Client: My target is a DUF2642 domain-containing protein from Bacillales, possibly just one domain of it: MTPQLITLVDPYVYEALQSLDEKDVVIETARGTVRGKVKKVKPDHVVVEEKGKDFYVRICQIIWIMPD

My starting binder is a nanobody: DVQLVESGGGLVQAGGSLRVSCAASGRTSSIQDMGWFRQAPGKEREFVAAIALLFGRTYYADSVKGRFTISRDSAKNTVYLQMNSLKPEDTAVYYCAATRLILLSYPSVSGLYQYWGQGTQVTVSS

How does it sit?

Consultant: The structures here are computed, and the effect of each sequence change is inferred from a predicted interface rather than measured. Numbering runs sequentially along each chain, with no antibody scheme.

The target offers a helix bearing Tyr12, Val13, Glu15 and Ala16, and a strand running from Ile63 to Pro67. The binder's CDR2 meets the helix: Leu54 rests on Ala16, Phe55 covers Tyr12, Glu15 and Ala16, and Arg57 lies against Tyr12 while forming a salt bridge with the target's Asp10.

CDR3 follows the strand. Its Leu101 contacts Trp64 and Met66, and Ile102 touches Ile65 and Pro67, with a backbone-to-backbone hydrogen bond to Ile65. The binder's Leu104 spans both surfaces, reaching Tyr12, Val13, Ile62, Trp64 and Ile65, while its Tyr106 rests on Ile63 and its Leu112 on Trp64. From CDR1, Gln32 touches the target's Pro67.

Client: Call the best design so far the baseline, and compare each step with it. What does F55L/L101V do to the binder?

Consultant: Predicted affinity falls sharply. Phe55 loses the ring that covers the target's helix, and Leu101 becomes shorter beside the target's Trp64 and Met66. Both substitutions remove hydrophobic surface, which may be the cause, but no reliable pose emerges and their effects cannot be separated.

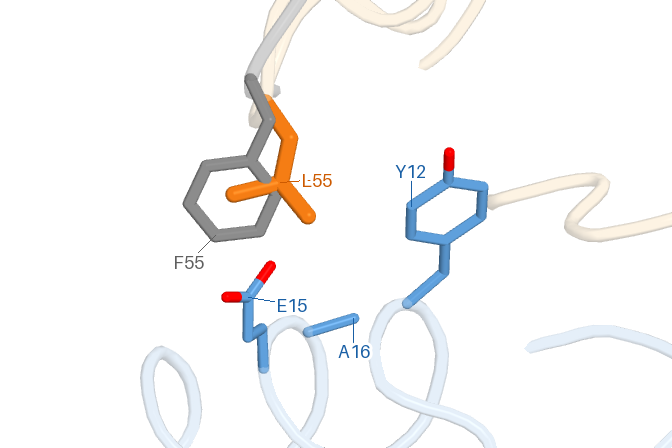
F55L near the target's Tyr12, Glu15 and Ala16, with the old side chain gray, the new one orange and target residues blue. These views use one predicted model apiece and draw its polar contacts as dashes; the text follows the consensus of the predictions, so the two can differ.

Client: What about I102F?

Consultant: It brings a large decrease in predicted affinity. Ile102 sits against the target's Ile65 and Pro67, right where the two backbones pair. A rigid aromatic ring may suit that spot less than a compact branched chain, though the variant's placement is too uncertain to show how.

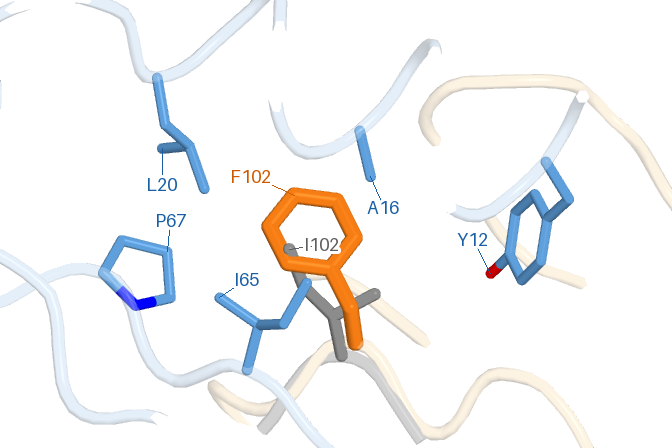
I102F with the target's Tyr12, Ala16, Leu20, Ile65 and Pro67.

Client: And F55Y?

Consultant: Predicted affinity falls. Tyr55 keeps the ring contacts with the target's Tyr12, Glu15 and Ala16, and adds hydrogen bonds to Ser19 and the Glu15 backbone. The binder's Leu104 and Ser105 also gain backbone hydrogen bonds with the target's Ile63. However, Leu54 leaves the target's Ala16, and Leu104 leaves its Trp64. Perhaps the new bonds, which must compete with water, do not repay the lost packing.

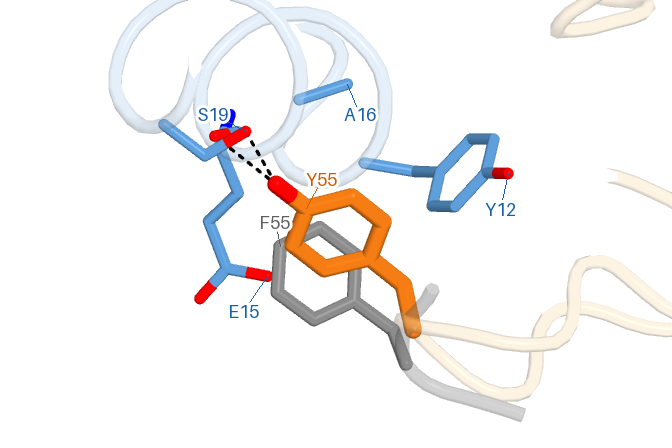
F55Y with the target's Tyr12, Glu15, Ala16 and Ser19.

Client: How does R57L fare?

Consultant: Predicted affinity drops steeply. Arginine offers a positive charge to the target's Asp10 and a long side chain to lay against Tyr12. Leucine cannot form that salt bridge, a plausible reason for the loss, although there is no dependable pose to inspect.

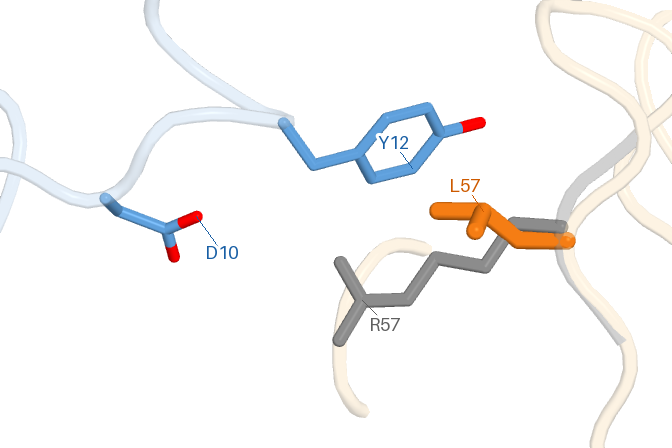
R57L beside the target's Asp10 and Tyr12.

Client: What happens with L101Y/I102V?

Consultant: The pair decreases predicted affinity greatly. Tyrosine brings a ring and a polar hydroxyl toward the target's Trp64 and Met66, while valine removes a carbon from the side chain lying on Ile65 and Pro67. The complex is not modelled with confidence, and either substitution could be responsible.

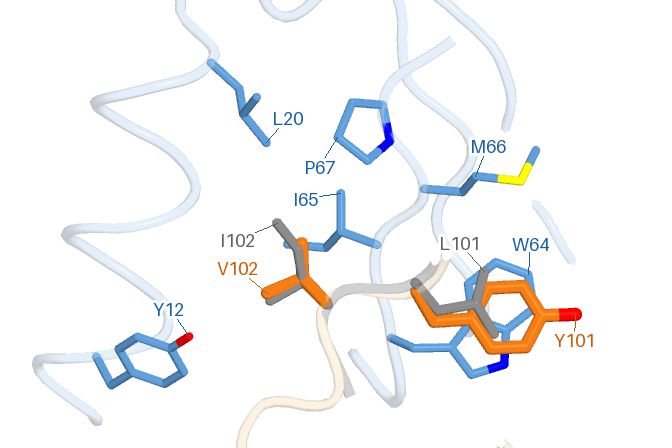
L101Y/I102V with the target's Tyr12, Leu20, Trp64, Ile65, Met66 and Pro67.

Client: And L112V?

Consultant: Predicted affinity decreases. Leu112 leans on the target's Trp64, and the shorter valine may struggle to reach that ring. This is an inference from the old contact, since the new arrangement is unresolved.

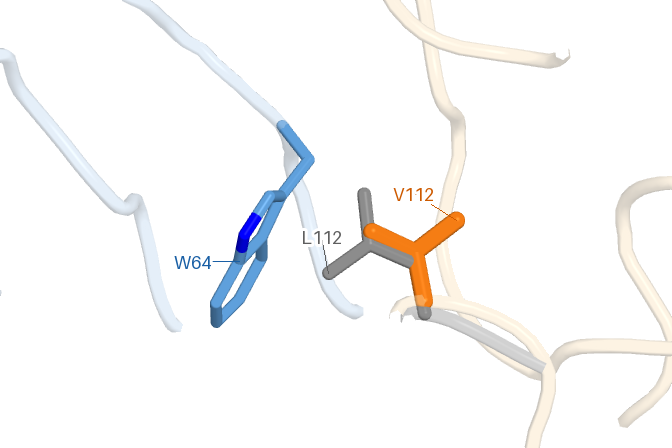
L112V beside the target's Trp64.

Client: What comes of R57I/L101G?

Consultant: A steep fall in predicted affinity, with no trustworthy pose. Isoleucine removes the charge facing the target's Asp10. Glycine removes the whole side chain facing Trp64 and Met66, and probably makes CDR3 more flexible. Losing Arg57 has already been costly by itself, so this step says little about glycine alone.

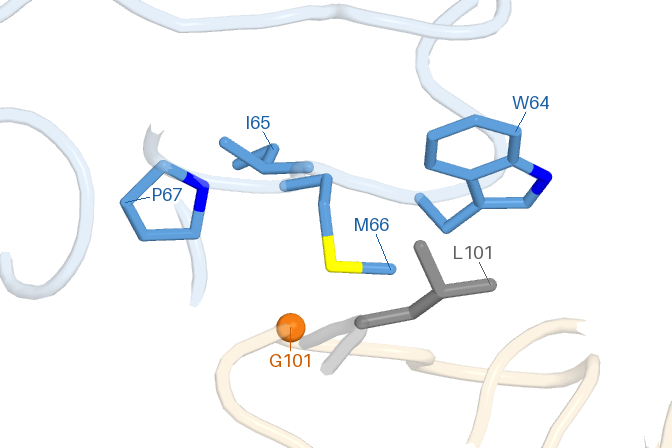
L101G with the target's Trp64, Ile65, Met66 and Pro67.

Client: How about R100N/I102V?

Consultant: Predicted affinity falls a long way. The binder's Arg100 only grazes the target's Ile65, Met66 and Pro67, whereas Ile102 is in firm contact with that strand. The variant finds no convincing placement. I102V has now appeared in two poor pairs, which makes it suspect without isolating it.

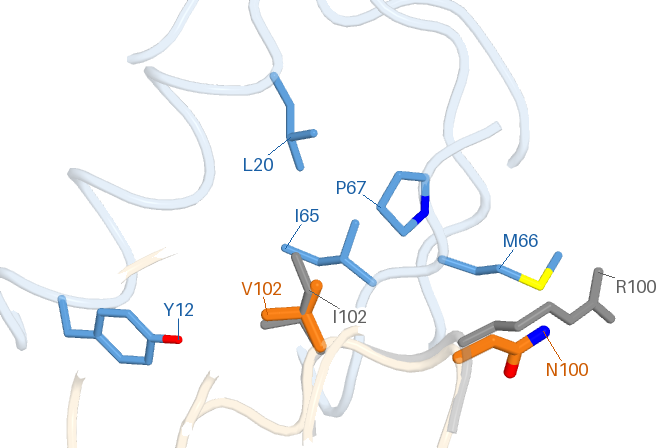
R100N/I102V with the target's Tyr12, Leu20, Ile65, Met66 and Pro67.

Client: What does L103F do?

Consultant: Predicted affinity falls here. Leu103 merely brushes the target's Ile63 and Trp64, and phenylalanine yields no clear pose, so the contacts do not explain the result. A bulkier residue might disturb the shape of the loop.

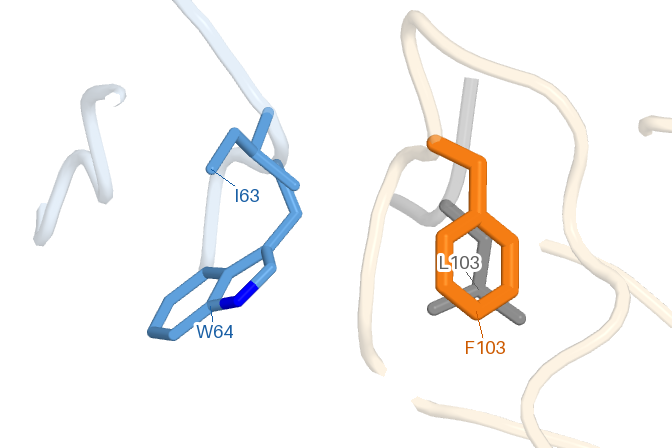
L103F near the target's Ile63 and Trp64.

Client: And L101F?

Consultant: Predicted affinity is essentially unchanged. Phe101 meets the target's Trp64 and Met66 just as leucine does, although the binder's Leu104 loses touch with Trp64. This patch seems to accept either an aliphatic or an aromatic hydrophobe. With nothing gained, the starting design remains the baseline.

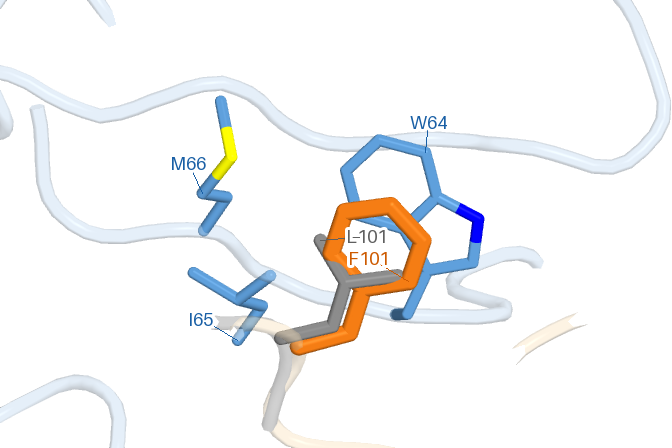
L101F with the target's Trp64, Ile65 and Met66.

Client: What about Y106N?

Consultant: Predicted affinity rises. Tyr106 rests against the target's Ile63, whereas Asn106 forms a hydrogen bond to that residue's backbone. A strand's edge can expose unpaired backbone groups, and a short amide may suit them better than a bulky ring does. Y106N is carried forward into the baseline.

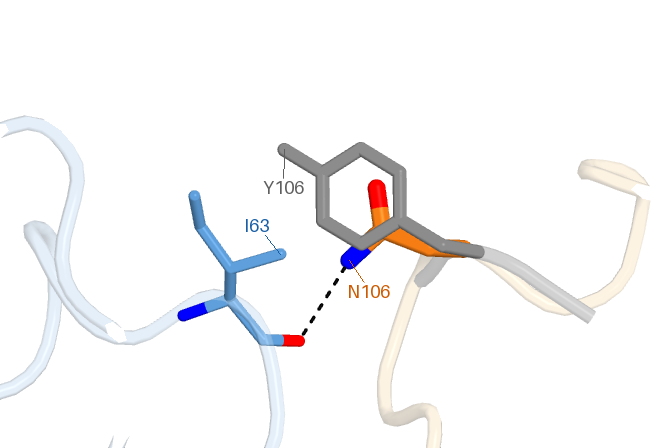
Y106N beside the target's Ile63.

Client: How does I102F behave on this baseline?

Consultant: Again predicted affinity decreases sharply, though this time there is a pose to read. Phe102 keeps the contacts with the target's Ile65 and Pro67, along with the backbone hydrogen bond, and also reaches Tyr12, Ala16 and Leu20. The binder's Asp33 even gains a hydrogen bond to the target's Tyr12. These additions do not account for the loss. The ring may crowd the space between helix and strand, and touching more residues need not mean fitting better.

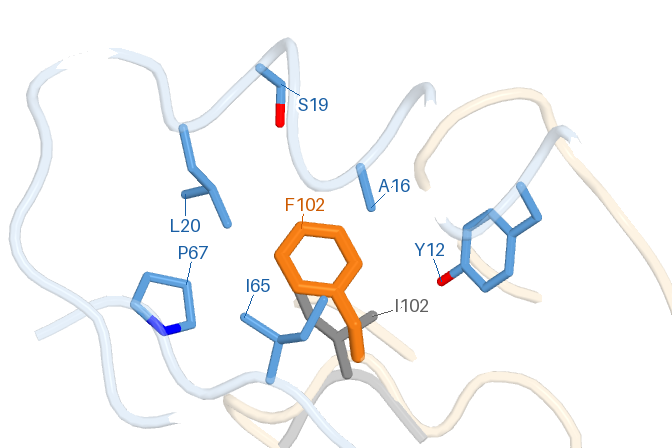
I102F with the target's Tyr12, Ala16, Ser19, Leu20, Ile65 and Pro67.

Client: And I102R/L104V?

Consultant: Predicted affinity falls heavily, and the binding arrangement becomes uncertain. Arginine puts a charge where isoleucine meets the target's nonpolar Ile65 and Pro67. Valine shortens the side chain that, in this baseline, reaches the target's Tyr12, Val13, Ile62 and Ile65. Either could weaken the hydrophobic center of the interface.

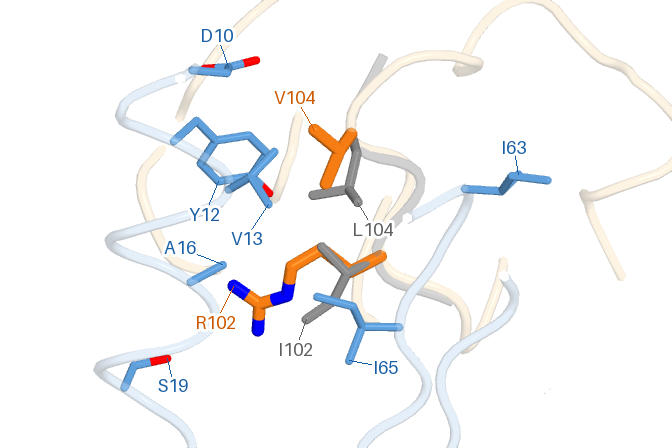
I102R/L104V laid onto the earlier design's pose, with the target's Asp10, Tyr12, Val13, Ala16, Ser19, Ile63 and Ile65.

Client: What happens with R57Y/L103I?

Consultant: There is a large decrease in predicted affinity. Tyr57 still lies on the target's Tyr12 but has no salt bridge to Asp10, and Ile103 makes only glancing contact with Tyr12, Ile63 and Trp64. The binder's Leu104 and Ser105 gain backbone hydrogen bonds to the target's Ile63, while Asn106 loses its bond there and Leu112 comes off Trp64. The same backbone pairing appeared with F55Y, so it seems no guarantee of improvement. Neither substitution can be assigned the loss alone.

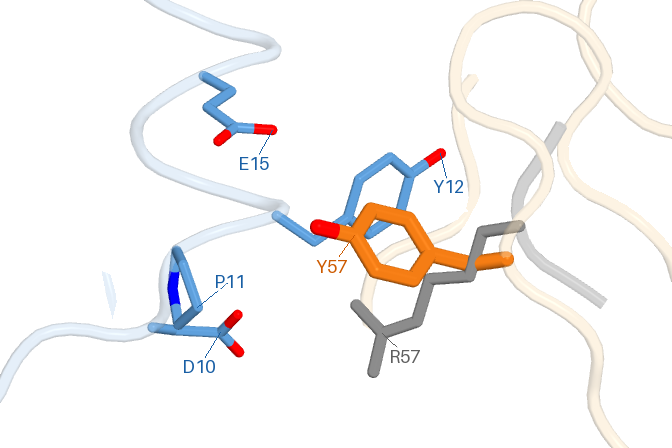
R57Y with the target's Asp10, Pro11, Tyr12 and Glu15.

Client: And R57Q?

Consultant: Predicted affinity decreases. Glutamine is polar, but neutral and shorter than arginine, and it holds no lasting contact with the target. Both the Asp10 salt bridge and the packing on Tyr12 disappear. Together with R57L, this suggests that arginine's charge and reach matter, and that polarity alone is insufficient.

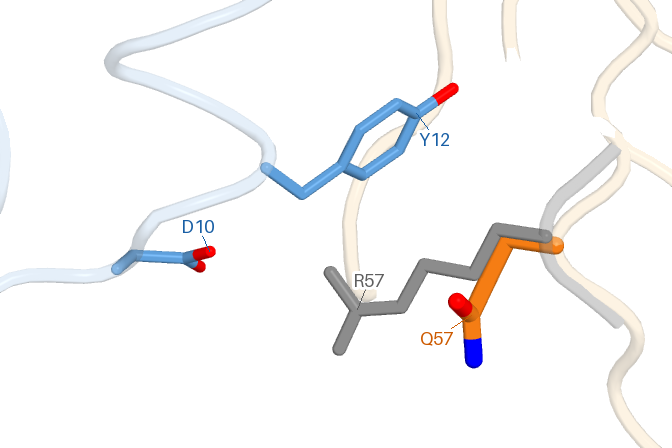
R57Q beside the target's Asp10 and Tyr12.

Client: How does I102P fare?

Consultant: Predicted affinity falls drastically. Proline has no backbone NH to donate and restricts the chain's shape, so it could disrupt the pairing that Ile102 makes with the target's Ile65. No reliable pose is available to confirm that.

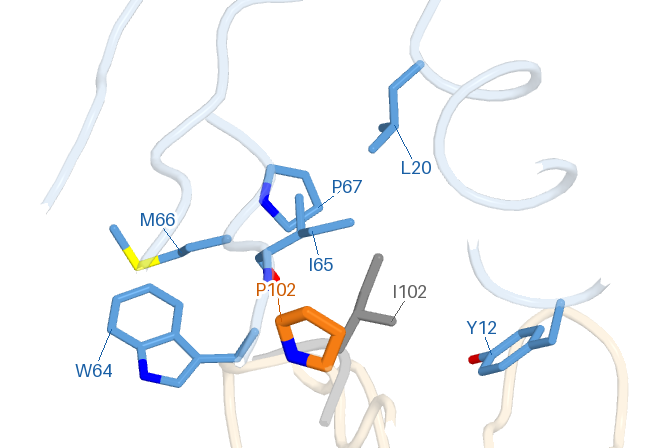
I102P laid onto the earlier design's pose, with the target's Tyr12, Leu20, Trp64, Ile65, Met66 and Pro67.

Client: What about L54F/L101I?

Consultant: Predicted affinity increases. Phe54 gives up leucine's contact with the target's Ala16 and finds no steady replacement. Ile101 stays on the target's Trp64 and Met66, and the binder's Arg100 now settles against Met66. Isoleucine's branching near the backbone may favor an extended loop alongside the strand, but neither substitution is tested alone, so the credit is unassigned. Both join the baseline.

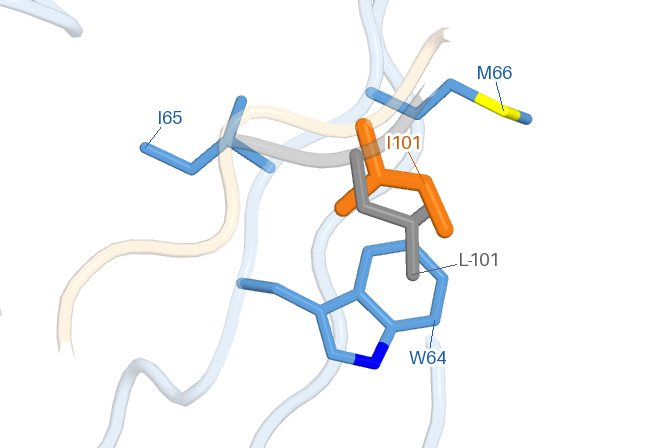
L101I with the target's Trp64, Ile65 and Met66.

Client: Which design is best overall?

Consultant: The one carrying L54F/L101I/Y106N. Its predicted affinity is far above that of the starting design, though the modelled interface is only moderately certain. Its sequence is: DVQLVESGGGLVQAGGSLRVSCAASGRTSSIQDMGWFRQAPGKEREFVAAIALFFGRTYYADSVKGRFTISRDSAKNTVYLQMNSLKPEDTAVYYCAATRIILLSNPSVSGLYQYWGQGTQVTVSS

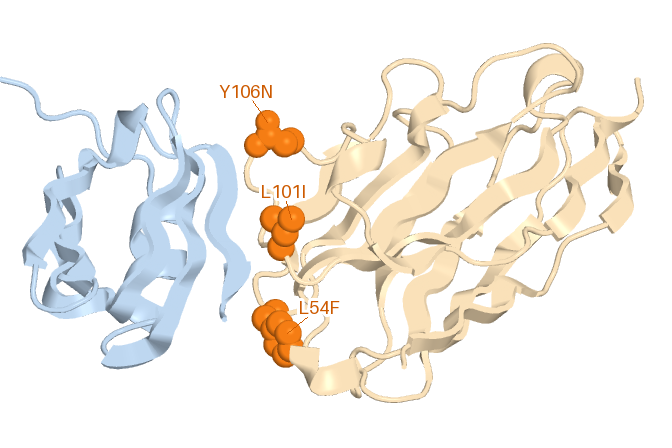
The whole final complex, with the target pale blue, the binder pale orange and the side chains that differ from the start as orange spheres.

Client: So what does this target want from a binder?

Consultant: The predictions favor hydrophobic CDR3 side chains along the target's strand, supported by backbone pairing. Isoleucine at binder position 102 bonds to the Ile65 backbone and ends up contacting Ala16, Ile65 and Pro67. Leucine at 104 links the target's helix and strand, though it is never varied alone. Position 101 is more accommodating, with leucine, phenylalanine and isoleucine all able to cover Trp64 and Met66. Leucine at 112 adds to the packing on Trp64, and asparagine at 106 supplies a short amide for the Ile63 backbone.

On the helix, they favor phenylalanine at binder position 55 and arginine at 57. In the final model, Arg57 still lies on the target's Tyr12, but the Asp10 salt bridge is no longer a clear contact, so charge may be only part of its value.

They disfavor phenylalanine or proline at 102, phenylalanine at 103, tyrosine at 55, valine at 112 and every replacement tried for Arg57. Shrinking 101, 102 or 104 also looks risky, though that evidence comes only from paired substitutions. Extra contacts or hydrogen bonds do not reliably raise predicted affinity here, especially when existing packing is lost.